# Substitutions in a nanobody against a DUF4440 protein

The target is a bacterial DUF4440 domain-containing protein.

Target sequence: MNDDELAIRQLVETWMAATKAGDLPTVLDLMSEDVIFMTPGAEPFGKAAFAAASESMRNARIDGRSDIREIQILGDWAYLRNHIEMSATLDGGKVMRRSGYTLTILRKEPDGRWRLARDANLLTDQK

Starting nanobody, numbered sequentially along the chain: QVQLVESGGGLVQAGGSLRLSCAASGFTSDISIMAWFRRAPGKEREFVAAIDVESSKQFYTDSVKGRFTISRDHAKNTVSLQMNSLRPEDTAVYYCAAMEAQVDIPFGFGKMYWGQGTRVTVSA

The predicted pose of the binder on its target:
């Protein structure tokens, strides 16, 4: 068994579980200090902006699942192609749904932990 | 509709202070975050600070923590950035932004509204 592949799969599970629980400190600990997120229609943003965006959704009930399609490990770097389905139920009962692929670059940092370094989000609205 | 107007930029020596202000008008109830971004010469626009409109919780990029303070005047719908202990690397055009929340990964930004920017130059 590849210990690095297992670590990356565990990272994704922790990310998904922490997101559903509203556990922002845990999610932030899974990303590098210089992480860059890219989403359609917005400027690239980093860790602090991610935290601000998460605060604005603090009252939403989040559900989702991840289906990892590809993991490739290249020394202390890796990429991950993941199919994501997400929903958020807002106050008032409105449900927002998004699905699609992400491409994530991860780096094994000096402390031996894998962390997100770059993330390209290709999710789109679902009807 | 939403209009953001920045003020307070200028030339200052290293170690000095400036206070930026952003007046917002045309606001809708969908705006959840007010923020400051900056663009240094030859670089991408980067996040500086944000404040959640409802909770007033503040967020900062690491390079400005302890030096910059974002604040909001609820009654006047303005946001300010107090910049202390300025360094030459803080030289940039500073942009006020207002953002709608949106479900993305995990909580991306929705529609963003931008001001035209105010220039800050920090001389050595």
């Amino acid at each position: 068994m590849n210990d690095d592949e297992l670590a990356i799969r565990q990272l994704v599970e922790t990310w998904m579980a922490a997101t559903k629980a509203g556990d922002l400190p845990t999610v932030l600990d899974l990303m590098s200090e210089d992480v860059i997120f890219m989403t359609p229609g917005a400027e690239p943003f980093g860790k602090a902006a991610f935290a601000a965006a998460s605060e604005s959704m603090r009252n939403a009930r989040i559900d989702g699942r991840s289906d990892i399609r590809e993991i490739q490990i290249l020394g202390d770097w890796a990429y991950l192609r993941n199919h994501i389905e997400m929903s958020a139920t807002l106050d008032g009962g409105k449900v927002m749904r998004r699905s699609g692929y992400t491409l994530t670059i991860l780096r094994k940092e000096p402390d031996g932990r894998w962390r997100l370094a770059r993330d390209a989000n290709l999710l789109t609205d679902q009807k | 509709q939403v209009q953001l107007v920045e003020s307070g930029g200028g030339l200052v020596q290293a170690g000095g202070s400036l206070r930026l202000s952003c007046a917002a008008s045309g606001f809708t109830s969908d705006i959840s975050i007010m923020a400051w971004f900056r663009r240094a010469p030859g670089k991408e626009r980067e996040f500086v600070a944000a404040i959640d409109v409802e909770s007033s919780k503040q967020f900062y990029t690491d390079s400005v923590k302890g030096r910059f303070t974002i604040s909001r005047d609820h009654a006047k719908n303005t946001v300010s950035l107090q910049m202390n202990s300025l360094r030459p690397e803080d030289t940039a055009v500073y942009y006020c932004a207002a953002m709608e929340a949106q479900v993305d990964i995990p909580f991306g930004f929705g529609k963003m509204y931008w001001g035209q920017g105010t220039r800050v130059t920090v001389s050595a």

All structures and effects on binding are computed predictions, not measurements.

## 1. S32Q and F59I

S32Q with F59I is predicted to be a large regression from the starting design. Originally, the binder's CDR2 Phe59 rests on target Ala51, Ala52 and Glu55, while CDR1 Ser32 grazes target Ser56. The variant cannot be placed reliably. Isoleucine may cover this helix less well than a ring, but neither substitution is tested alone.

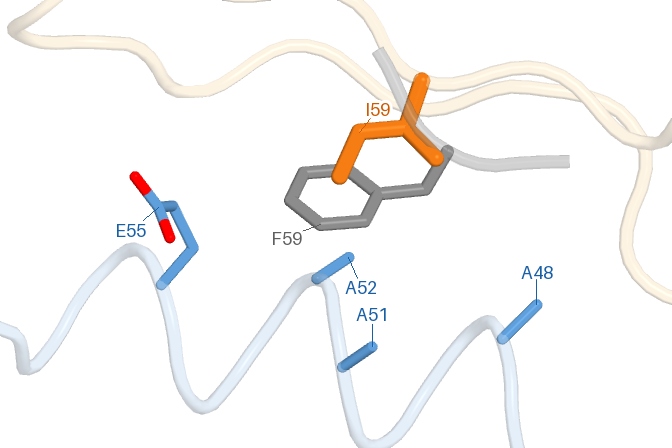
F59I beside target Ala48, Ala51, Ala52 and Glu55, with the old side chain gray, the new orange and the target blue. Each close-up shows one of several predicted models, with close polar atoms joined by dashes; only those that persist from model to model count as bonds in the text.

## 2. F107E

F107E makes predicted binding weaker. In CDR3, Phe107 brushes target Thr19 and Ile62; glutamate instead lies loosely against target Phe45, Phe50, Met86 and Asn121. These mostly nonpolar surroundings probably compensate poorly for desolvating a carboxylate.

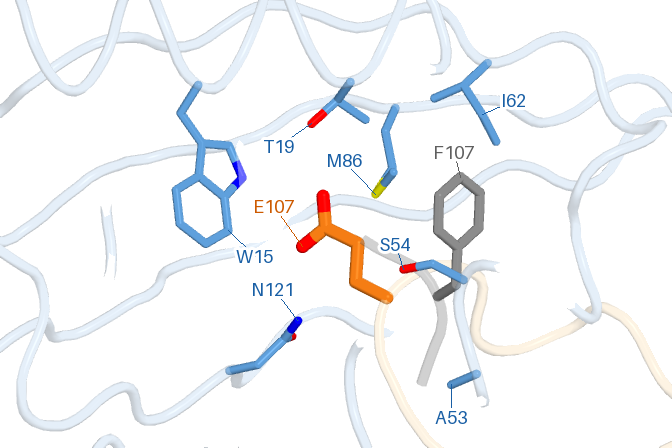
F107E with target Trp15, Thr19, Ile62, Met86 and Asn121.

## 3. S55H, F107E and F109Y

With S55H, F107E and F109Y, modelled binding suffers greatly. Beforehand, binder Ser55 hydrogen-bonds to target Glu55, and binder Phe109 sits against target Phe45, Ala49 and Ala53. No dependable complex emerges. The loss exceeds that of F107E alone, suggesting that at least one other substitution adds harm.

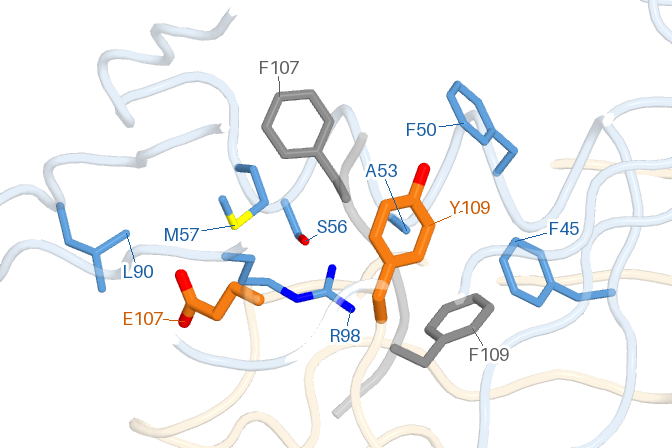
F109Y and F107E with target Phe45, Phe50, Ala53 and Met57.

## 4. S32D, E54Y and M112V

The expected effect of S32D, E54Y and M112V is much weaker binding. They remove binder Glu54's salt bridge to target Arg58, shorten the side chain meeting target Ala42, and add a charge near target Ser56. The new arrangement is too uncertain to show which matters.

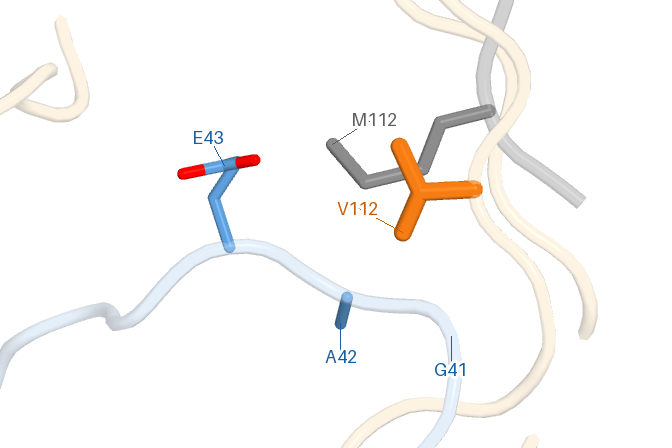
M112V beside target Gly41, Ala42 and Glu43.

## 5. S32N and Q102E

S32N with Q102E seems to help predicted binding. Binder Asn32 meets target Ser56 more fully than serine does. In CDR3, Gln102 only skims target Met57 and Met96, whereas Glu102 forms a salt bridge with target Arg98, despite the target's nearby Asp125. Binder Lys57 also gains a salt bridge to target Glu55. Either substitution could be responsible, and both enter the running best.

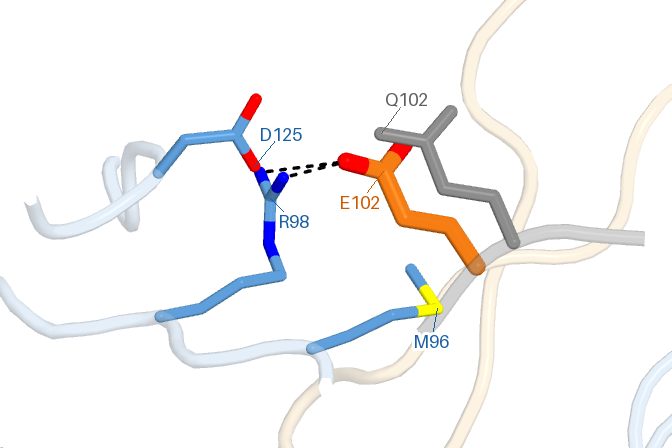
Q102E with target Met96, Arg98 and Asp125.

## 6. F107Y and F109L

For F107Y with F109L, the computed verdict is worsened binding. Binder residue 107 leaves target Phe50, Ser54 and Ile62 for Ile84, Thr102, Asp119 and Asn121. Binder Leu109 retains target Phe45 and Ala53 but loses Ala49 and the backbone hydrogen bond to Thr39. Binder Met112 also loses its contacts, suggesting a less well seated CDR3.

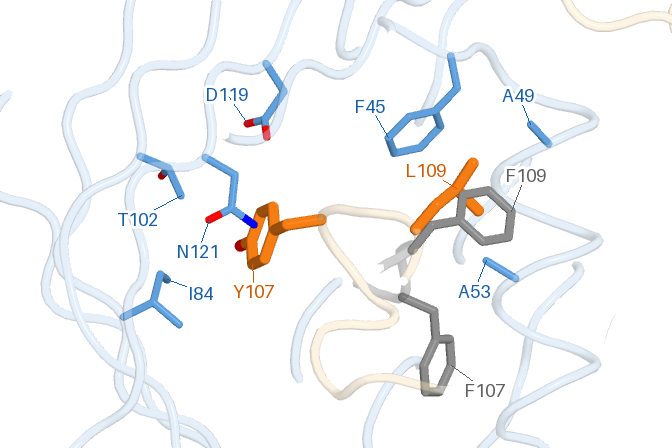
F107Y and F109L, the old binder laid onto the new pose, with target Phe45, Ala53, Ile84 and Asn121.

## 7. D52Y and P106I

D52Y with P106I is predicted to fall far below the running best. There, binder Asp52 pairs with target Arg58, and binder Pro106 nestles against target Trp15, Phe37 and Phe50. The variant has no trustworthy placement, so crowding by tyrosine and lost loop rigidity remain conjectures.

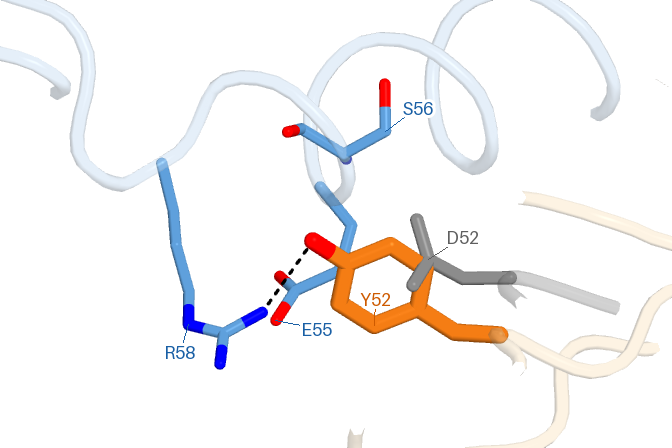
D52Y beside target Glu55, Ser56 and Arg58.

## 8. V103G, P106A and F107Y

V103G, P106A and F107Y make predicted binding essentially no different and are not kept. The smaller residues surrender packing against target Met86, Ala88, Trp15 and Phe37, while the tyrosine meets target Asn121. A new salt bridge from binder Glu102 to target Lys94 may compensate, but the contacts do not readily explain this tolerance.

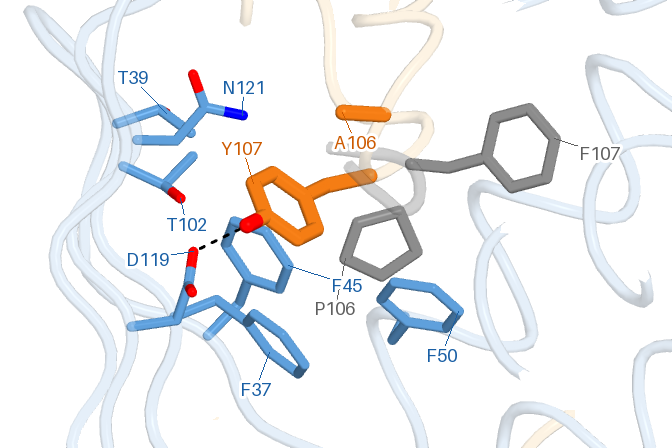
F107Y and P106A with target Phe37, Phe50 and Asn121.

## 9. F107H and M112L

With F107H and M112L, computed binding suffers. Binder residue 107 exchanges target Phe50, Ser54 and Ile62 for Trp15, and the leucine loses methionine's hold on target Ala42 and Glu43. The nanobody shifts, breaking its salt bridge to target Glu55 and hydrogen bond to target Thr39, so the cost may be spread across the interface.

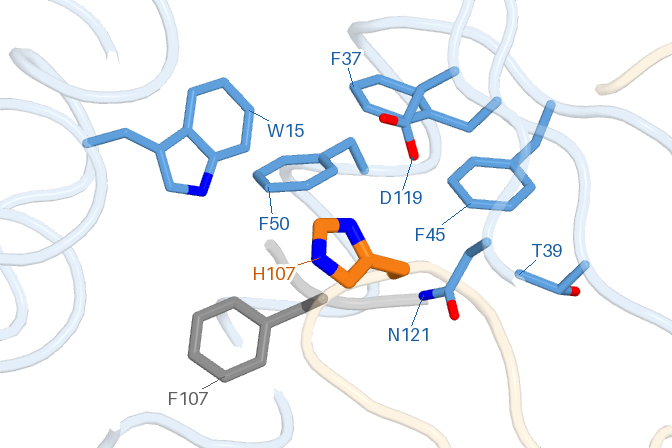
F107H with target Trp15, Phe37 and Phe50.

## 10. S55P, D104S and M112I

The expected effect of S55P, D104S and M112I is far weaker binding. Proline lacks the hydroxyl of binder Ser55, a hydrogen-bond partner of target Glu55; serine cannot reproduce binder Asp104's salt bridge to target Arg98; and isoleucine introduces branching beside target Ala42. Without a credible pose, the cause stays unresolved.

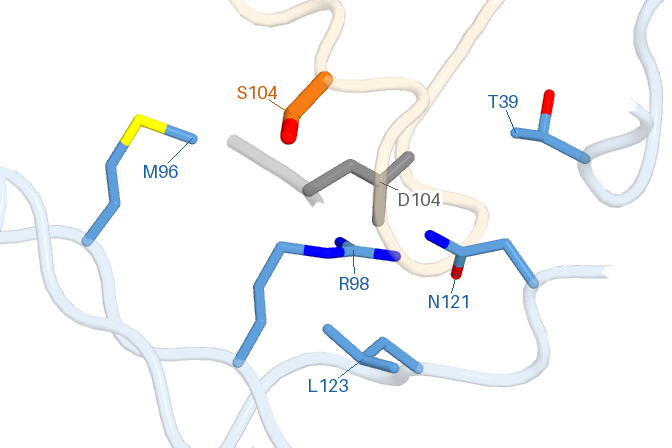
D104S, the variant laid onto the earlier design's pose, with target Arg98 and Asn121.

## 11. I33Y, D52L and E54Q

I33Y, D52L and E54Q seem to hurt predicted binding severely. Both CDR2 salt bridges to target Arg58 are removed, and a bulky ring replaces the isoleucine lying against target Ala52 and Ser56. Lost charge pairing or crowding could contribute, although the variant's position is too uncertain to tell.

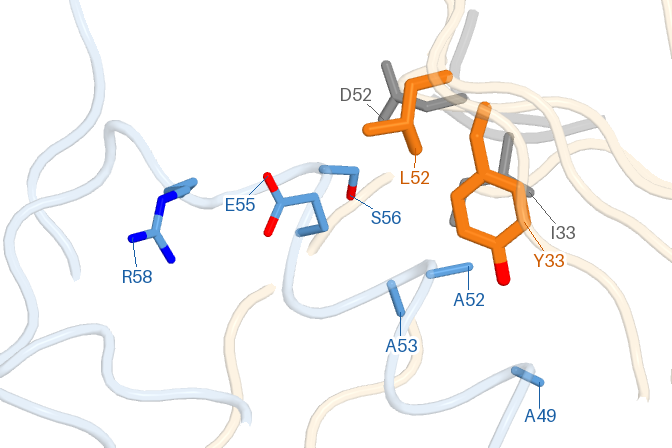
D52L and I33Y with target Ala52, Glu55, Ser56 and Arg58.

## 12. D52V

For D52V, the computed verdict is improved binding. Binder Asp52 pairs with target Arg58 but also presses against the like-charged target Glu55. Valine fits against target Ala52, Glu55 and Ser56. Relieved repulsion and compact packing plausibly outweigh losing the salt bridge and binder Phe109's hydrogen bond. The larger tyrosine and leucine appear only with other substitutions, so a size limit is unproven. D52V joins the running best.

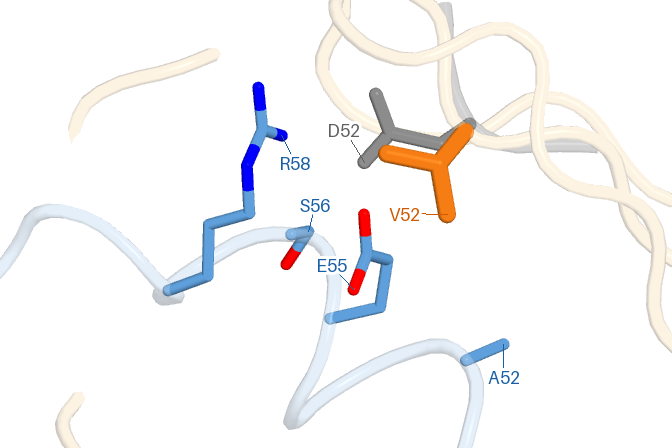
D52V with target Ala52, Glu55, Ser56 and Arg58.

## 13. D104M

D104M is predicted to bring no real change from the running best and is not retained. Binder Asp104 lies near both Arg98 and Asp125 of the target, while methionine finds no lasting partner. Losing an attraction and a repulsion together may roughly cancel.

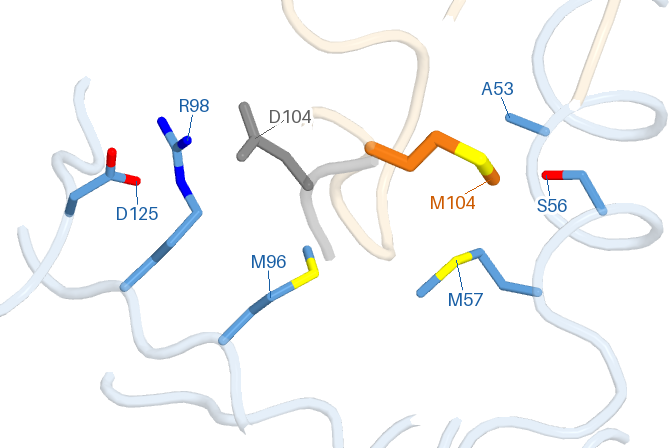
D104M with target Met57, Met96, Arg98 and Asp125.

## 14. V103N, D104M and K111F

V103N, D104M and K111F make predicted binding stronger, and all are carried forward. Binder residue 104 trades its salt bridge for nonpolar contact with target Met57 and Leu90. Binder Asn103 loses valine's faint contacts, and Phe111 grazes target Gly41 where lysine has no steady partner. Hydrogen bonds form from binder Asn32 and Phe109 to target Ser56 and Thr39, respectively. Since D104M alone is neutral, one or both companions seem necessary, perhaps to reshape CDR3.

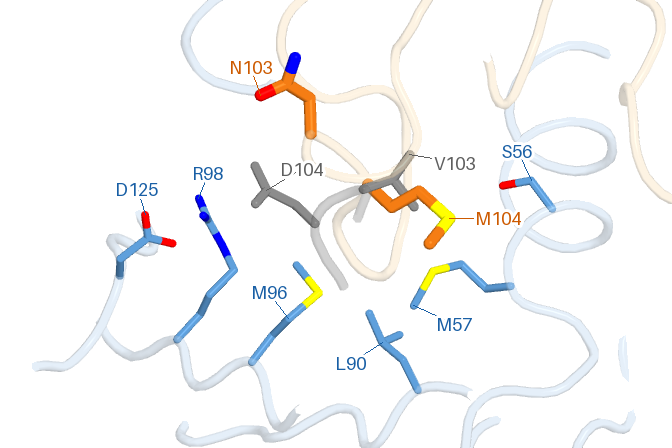
D104M and V103N with target Met57, Leu90 and Arg98.

## 15. M112R

With M112R, modelled binding suffers. Methionine only skims target Gly41; arginine lies against target Gly41 and Ala42 and hydrogen-bonds to the target's Pro40 backbone, but approaches target Arg98. The nanobody shifts, and its Asn32, Ile105 and Phe107 lose contacts with target Ser56, Thr39 and Thr19, respectively. Repulsion and displacement probably outweigh the new contacts.

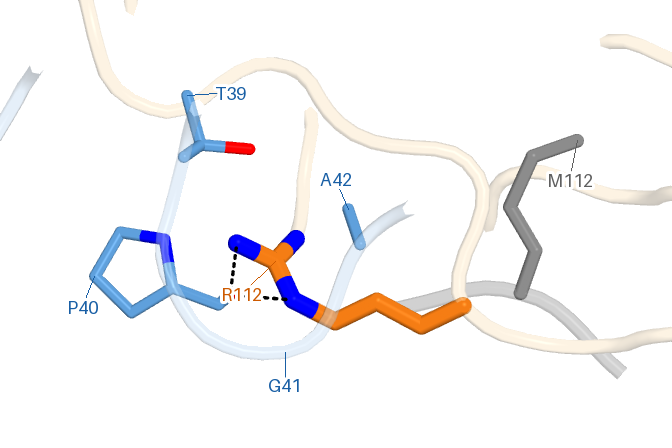
M112R beside target Thr39, Pro40, Gly41 and Ala42.

## The final design and the target's preferences

The overall best, from trial 14, carries S32N, D52V, Q102E, V103N, D104M and K111F. Its interface is confidently modelled, and it is predicted to bind far better than the start.

Final sequence: QVQLVESGGGLVQAGGSLRLSCAASGFTSDINIMAWFRRAPGKEREFVAAIVVESSKQFYTDSVKGRFTISRDHAKNTVSLQMNSLRPEDTAVYYCAAMEAENMIPFGFGFMYWGQGTRVTVSA

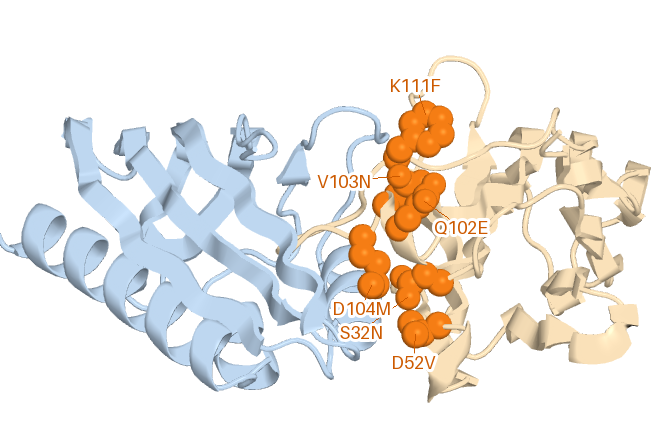
The final complex, with the target pale blue, the binder pale orange and side chains differing from the start as orange spheres.

Along the target's helix from Ala48 to Met57, the predictions favor nonpolar cover from binder Ile33, Phe47, Val52, Phe59 and Phe109, bordered by small hydrogen-bonding residues at 32 and 55. At binder position 52, compact valine is preferred to an acid beside target Glu55.

In CDR3, they favor phenylalanine at 107 against target Trp15, Thr19, Phe50 and Met86, with Pro106 alongside and Met104 reaching target Met57 and Leu90 in the company of Asn103 and Phe111. Binder Glu102 arrives in a favorable pair, although its salt bridge is not among the final contacts.

The predictions disfavor glutamate at binder position 107 and arginine at 112. Combinations replacing binder Ile33, Glu54, Ser55, Phe59 or Phe109 also fare poorly, though no trial isolates those positions.